The target is an alpha-ribazole phosphatase from Symbiobacterium, possibly just one domain, and the binder is a nanobody. All structures and outcomes here are computed, with no experimental check.

Target: MTCTLFLVRHGATAANAEGRYVGWEEHPLSADGLAQAEAAARYLSRFRLTGMRTSDLMRCRQTAERIGRATGLTPAPDPRLRELNFGRFSGLTYEEIARQWPEELAAWLADPEHAPPPGGESLASLRSRALAALPRQDGAVVVTHGGVIRTVLAHLTGRGLWDWRVPPGAMVLLRWDGERAVDEPRVWRPEAGE

Starting nanobody: QVQLQESGGGLVQPGGSLRLSCAASGSFFSEYVMGWYRQPPGKQREWVATILTDGETFYADSVKGRFAISRDNAKNTVYLQMNDLKPEDTAVYYCNAAYGMLISWGQGTQVTVSS

Folding the sequences together gives this model.
Amino acid sequence: MTCTLFLVRHGATAANAEGRYVGWEEHPLSADGLAQAEAAARYLSRFRLTGMRTSDLMRCRQTAERIGRATGLTPAPDPRLRELNFGRFSGLTYEEIARQWPEELAAWLADPEHAPPPGGESLASLRSRALAALPRQDGAVVVTHGGVIRTVLAHLTGRGLWDWRVPPGAMVLLRWDGERAVDEPRVWRPEAGE
Amino acid sequence: QVQLQESGGGLVQPGGSLRLSCAASGSFFSEYVMGWYRQPPGKQREWVATILTDGETFYADSVKGRFAISRDNAKNTVYLQMNDLKPEDTAVYYCNAAYGMLISWGQGTQVTVSS
């Protein structure tokens, strides 16, 4: 049984613009992030959608609120859709992590499945909770984070985690049968304007 | 998006030397943190060396004193000089580049250290 989902990465925050790893810390959308959320909302308003689930973190809830206004859907918060818990990497740029935690960073990059950031979460754990949170309703919307989307797409397609480019405000059209993608997921960012 | 191409691998005897190169395509090479990793046969990819945007370098304990990472921003290239090679250095060597959350990997070059 094939199900169509729209996955949406929240709009940009200031921390995203600075290249910082943001896990469970709360950051509101920037002005650009709000514009990205509205573009996603406008794009989705032309479809008959069945429901919306969102990460409970503020940046996702703000994005989901804009989509809800345009589509009539009420966002259902779900903490299983949160970004990776980055532990001690949280709030740092890649260069800052490379200086403070070079071996831990390398271990994480080499095997993110089993080697979590110090005090953080493995990708295996994130994958398990994210897949369990995906709606089985055809035409549902999921508002979540870049790490979640990359992990889900890597698992369902067999492509590498780092092969997926999912910028803030990106949308993914995913068709899947509950175990794998049935065709190539489409990843793009909706344009501003009507 | 930067694309990376490693070269310079090959077969070498224990105690020998090789120099690996990693050519990057794309703009803004000087803003990338560059690194070398290796994947021994049947094992997970492991860290070898990192060079930061300001030129600061870091090495895994297993290669300290034997390997040297360097970069030439004019040529968009990072190097790994490998001296006093040992059989345990046998692996596919990968370079990577990081700019914020954007992480790119090369396709790898084989280094074999054997009698």

Numbering runs sequentially along each chain, without an antibody scheme.

The nanobody sits against a mostly helical surface. Its CDR2 loop faces target E95 and R99, its CDR3 reaches target Y21, Y94 and W162, and its framework residues Y37, R45 and W47 cover target P102, E103, A106 and A110. Every substitution is made in the nanobody's best design so far, the baseline.

## F58D

How does binding shift with F58D?

Prediction: Sharply downward. Binder F58, in CDR2, only grazes target A98 and R99, yet with aspartate there the variant finds no reliable pose. Those light contacts don't explain so large a drop.

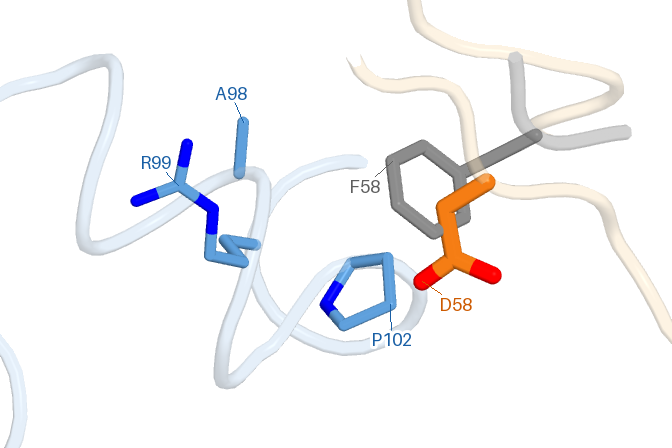
F58D near target A98, R99 and P102, with the old side chain gray, the new one orange and target residues blue. Dashes in these pictures mark polar contacts in a single prediction; only those that persist from model to model count as bonds in the text.

## I103A

Would an I103A variant beat the baseline?

Prediction: No, it would fall far short. Binder I103, in CDR3, rests against target Y94 and W162. Alanine is probably too short to cover these aromatic rings, and no dependable pose emerges.

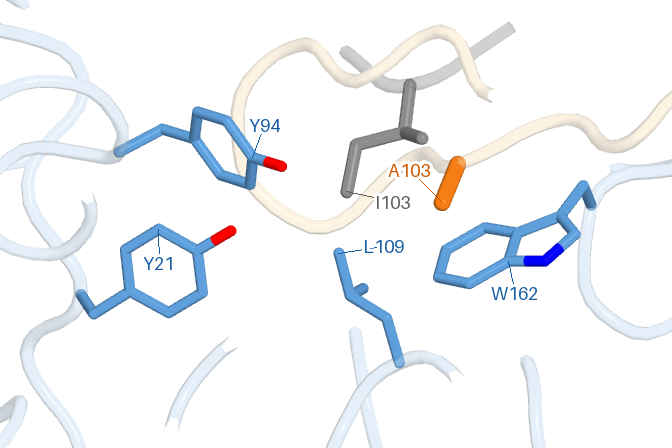
I103A with target Y21, Y94, L109 and W162.

## V33F+M101L

Does V33F+M101L improve affinity?

Prediction: No, affinity is much poorer. Binder V33 in CDR1 touches target Y94 and E95, while binder M101 in CDR3 meets target Y21. The variant's placement is uncertain, and either the bulkier ring or the branched leucine could be responsible.

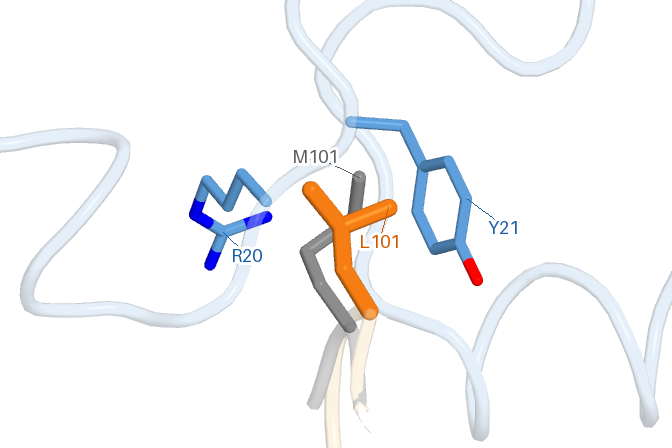
M101L laid onto the earlier pose, beside target R20 and Y21.

## T53S+F58L

Which way does T53S+F58L move binding?

Prediction: Upward. In CDR2, serine keeps threonine's hydrogen bond to target E95 but gives up its packing, while leucine settles against target R99, which phenylalanine only brushed. Binder W105 gains target L109, though binder W47, D54 and I103 lose their contacts with target A106, R99 and W162, respectively. Neither substitution is isolated, and both enter the baseline.

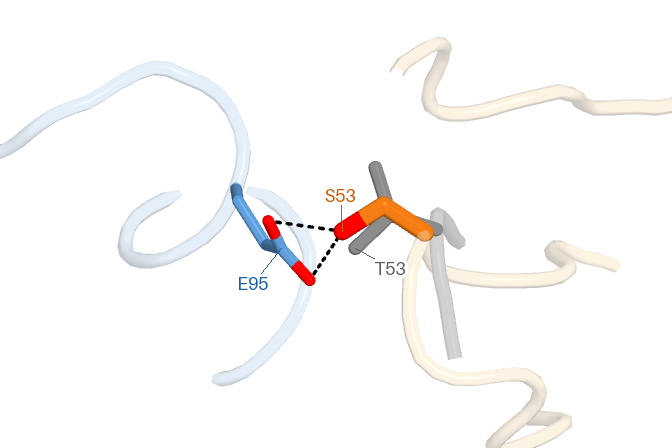
T53S beside target E95.

## A98L

If built, would A98L outperform the baseline?

Prediction: No, it would trail badly. Binder A98, in CDR3, lies against target Y94, and leucine leaves no convincing pose. Its branched shape may fit poorly beside the ring.

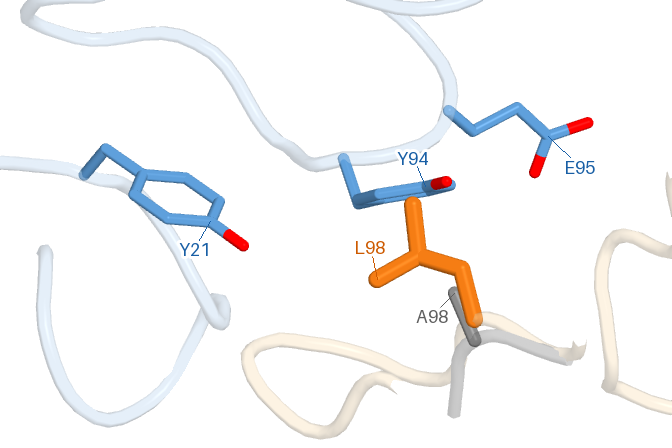
A98L laid onto the earlier pose, near target Y21, Y94 and E95.

## L52G+I103F

Is affinity better with L52G+I103F?

Prediction: No, it is far poorer. Binder L52, in CDR2, leans on target E95, and binder I103 on target Y94 and L109. Removing one side chain and enlarging the other leaves the pose unresolved, with no way to divide the blame.

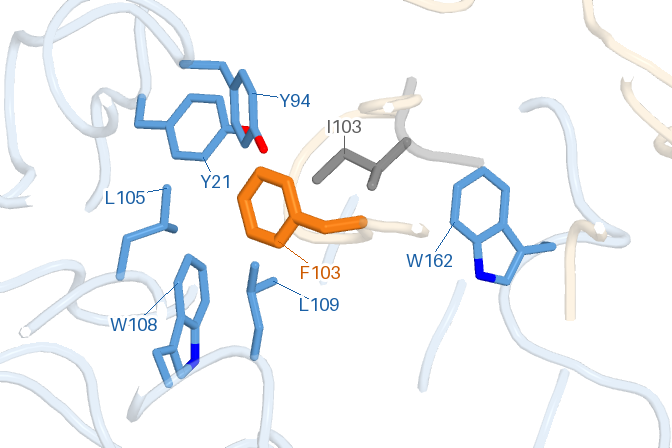
I103F among target Y21, Y94, L105, W108, L109 and W162.

## L52N

What happens to binding with L52N?

Prediction: It drops steeply. Asparagine loses leucine's contact with target E95, and the nanobody moves. Binder V33, Y37 and W47 let go of target E95, A106 and P102, while binder V2 reaches target W162 and binder F28 and E31 reach target R165. Leucine's nonpolar surface may help hold the original orientation.

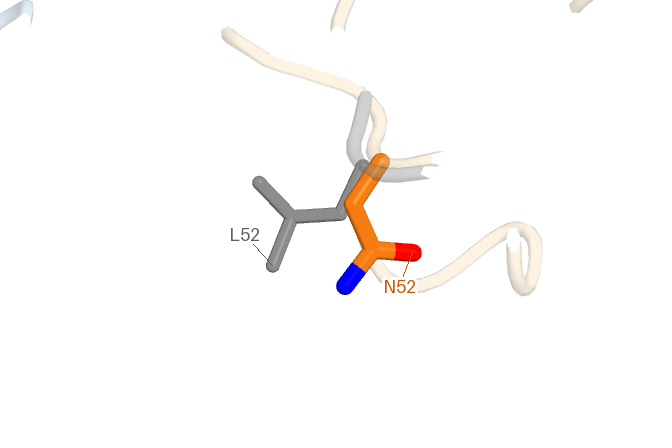
L52N, with the old binder laid onto the new pose and no target residue close enough to draw.

## L52R

Would L52R bind more tightly than the baseline?

Prediction: Probably not; it would fall short. Arginine forms a salt bridge with target E95, and binder E31 forms one with target R165. But the nanobody shifts much as it does with asparagine and sheds the same contacts. The charge pairing apparently cannot repay the lost packing.

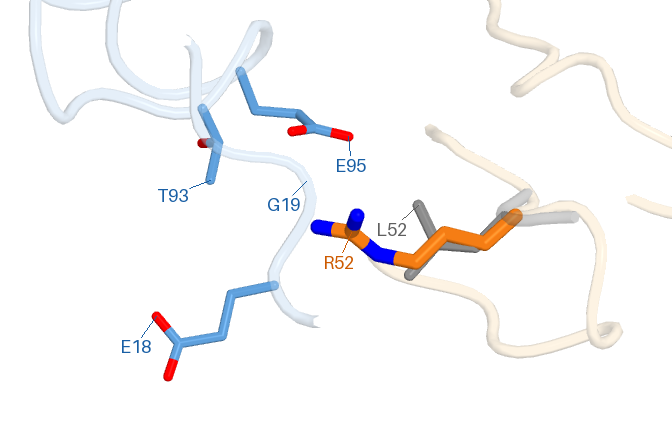
L52R, with the old binder laid onto the new pose, near target E18, G19, T93 and E95.

## L102D

Does L102D give better affinity?

Prediction: Yes, better affinity. Binder L102, in CDR3, has no stable partner, whereas aspartate forms salt bridges with target R150 and R165. A negative charge seems to suit this positive patch. Binder W47 also regains target A106, and binder L52 and D54 regain target R99. L102D joins the baseline.

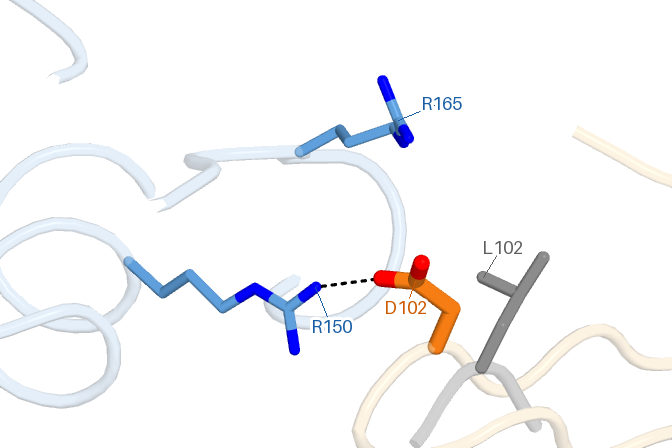
L102D with target R150 and R165.

## L58N+I103L

How does binding respond to L58N+I103L?

Prediction: It falls a long way. Asparagine only skims target A98, where binder L58 was packed. Leucine at 103 keeps target W162 but loses Y94 and L109, and binder D102 parts from target R150. Nonpolar contact thins at both sites, so either substitution could be costly.

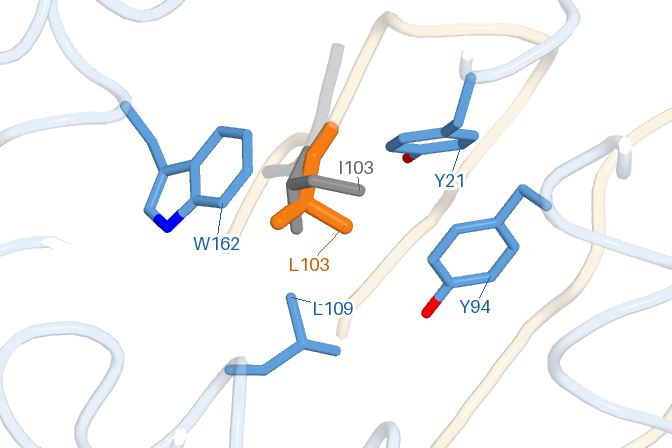
I103L with target Y21, Y94, L109 and W162.

## L52F+E56D

Would L52F+E56D overtake the baseline?

Prediction: Probably not; they'd be even. Phenylalanine keeps leucine's contacts with target E95 and R99 and adds target A98. Aspartate preserves the salt bridge from CDR2 position 56 to target R99. However, binder S53 loses its hydrogen bonding to target E95, perhaps offsetting the extra packing. The baseline stays.

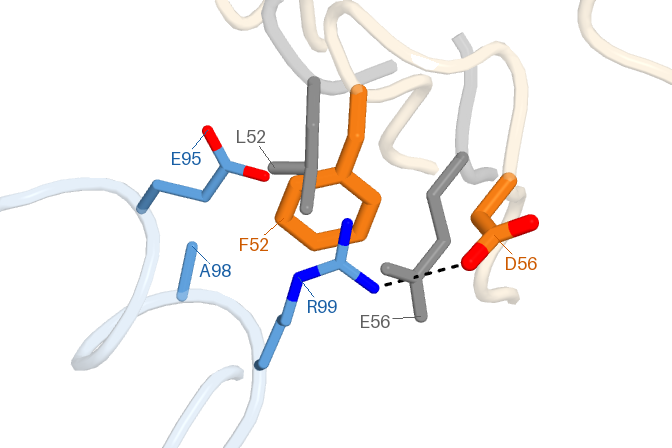
L52F+E56D beside target E95, A98 and R99.

## S53K+A98Y

Does S53K+A98Y raise affinity?

Prediction: No, affinity is about equal. Lysine keeps the backbone hydrogen bond to target E95 and trades serine's side-chain bond for packing. Tyrosine meets target Y94 as alanine did, so size alone is unlikely to explain the A98L result. Binder M101 gains target G19, while binder W47 loses target E103. Neither substitution is kept.

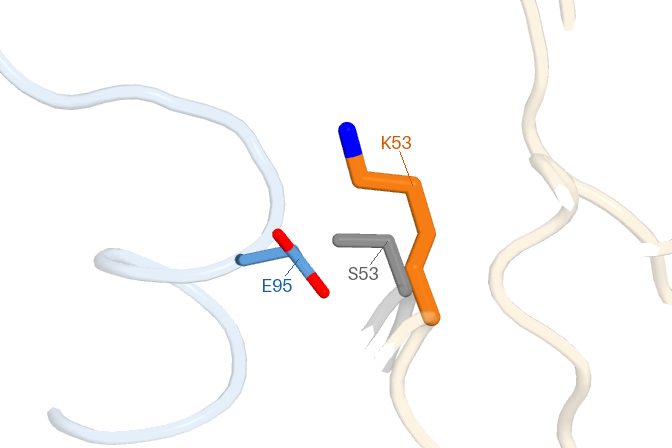
S53K beside target E95.

## S53T+Y99R

Where does S53T+Y99R take binding?

Prediction: Upward. Threonine returns to position 53, retaining serine's hydrogen bonding to target E95 and adding packing, plausibly through its methyl group. Binder position 99, in CDR3, has no lasting target contact as tyrosine or arginine, and binder D102 loses target R150. The contacts hint at threonine, but an indirect effect of arginine is possible. Both carry forward.

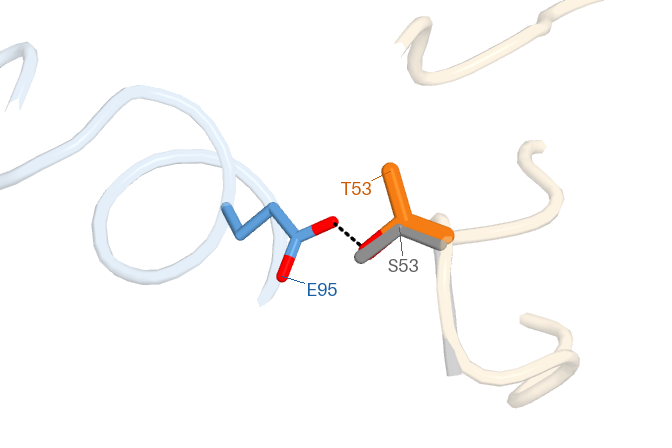
S53T beside target E95.

## D102S+S104G

Would D102S+S104G come out ahead of the baseline?

Prediction: Probably not; it would lag. Serine gives up the salt bridge to target R165, while CDR3 position 104 stays out of steady contact either way. Binder L58 also loses target A98, and binder M101 its backbone hydrogen bond to target R150. The missing charge fits the L102D result, though glycine's flexibility may contribute.

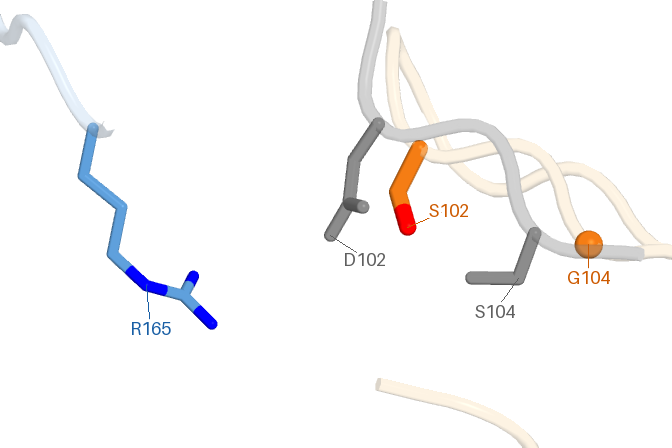
D102S+S104G near target R165.

## L52Q+N96G

Does L52Q+N96G strengthen affinity?

Prediction: No, it weakens greatly. Glutamine touches target E95 and hydrogen-bonds to its backbone, but loses target R99. Glycine removes binder N96's faint contact with target Y94 and L109. Binder L58 and I103 lose target A98 and Y94, and binder D54 sits near the like-charged target E95. Another polar residue at 52 may be the problem, but N96G cannot be excluded.

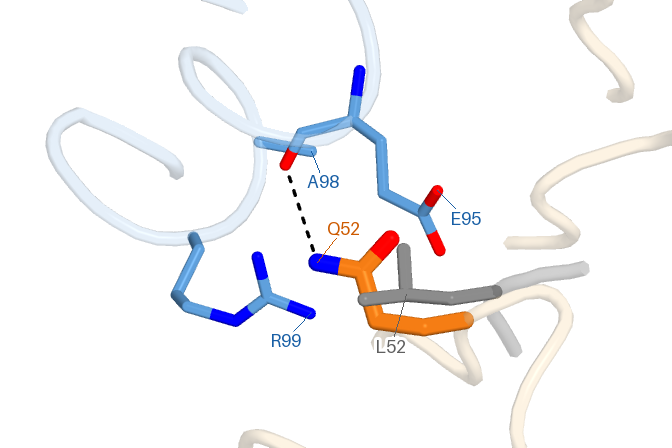
L52Q with target E95, A98 and R99.

## E56Q+I103F

How does binding change with E56Q+I103F?

Prediction: It shifts downward. Glutamine reduces the salt bridge with target R99 to a hydrogen bond. Phenylalanine keeps isoleucine's partners and adds target W108 and a backbone hydrogen bond to target R165, while binder L58 loses target A98. The lost charge may outweigh the added contacts, or the ring may fit less well than it appears.

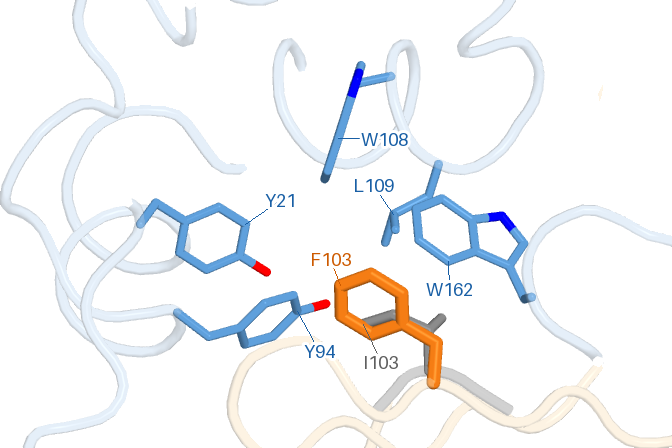
I103F with target Y21, Y94, W108, L109 and W162.

## The resulting design

The best design is the S53T+Y99R variant, which differs from the start by F58L+Y99R+L102D. It has a confidently modelled interface and is predicted to bind far better than the starting nanobody.

Final nanobody: QVQLQESGGGLVQPGGSLRLSCAASGSFFSEYVMGWYRQPPGKQREWVATILTDGETLYADSVKGRFAISRDNAKNTVYLQMNDLKPEDTAVYYCNAARGMDISWGQGTQVTVSS

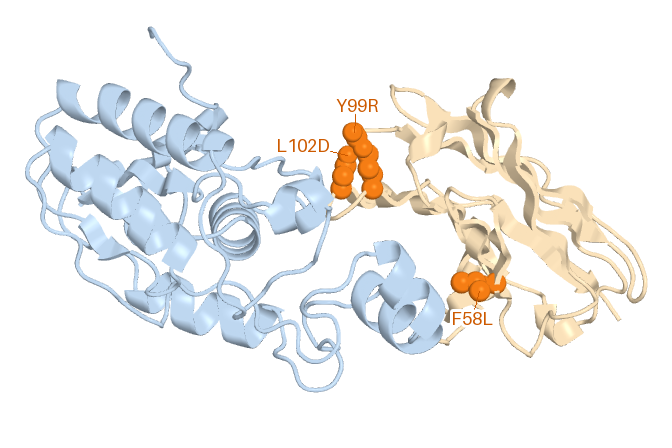
The final complex, with the target pale blue, the binder pale orange and side chains that differ from the start as orange spheres.

## What this target wants

Around target E95, A98 and R99, the predictions favor nonpolar packing bordered by polar partners. That means leucine, or possibly phenylalanine, at binder 52, leucine at 58, threonine at 53 to hydrogen-bond with target E95, and acids at 54 and 56 facing target R99.

In CDR3, they favor isoleucine at 103 against target Y94, L109 and W162, and aspartate at 102 facing target R165. Binder V33, A98 and M101 add packing around target Y94 and Y21, while framework Y37, R45, W47 and W105 cover the helical surface from target P102 to A110.

The predictions argue against polar or charged residues at binder 52 and 58, shrinking 103, leucine at 98, and removing the acid at 56 or 102, though several of these lessons rest on paired substitutions. A new contact is most promising when the existing pose and packing survive it.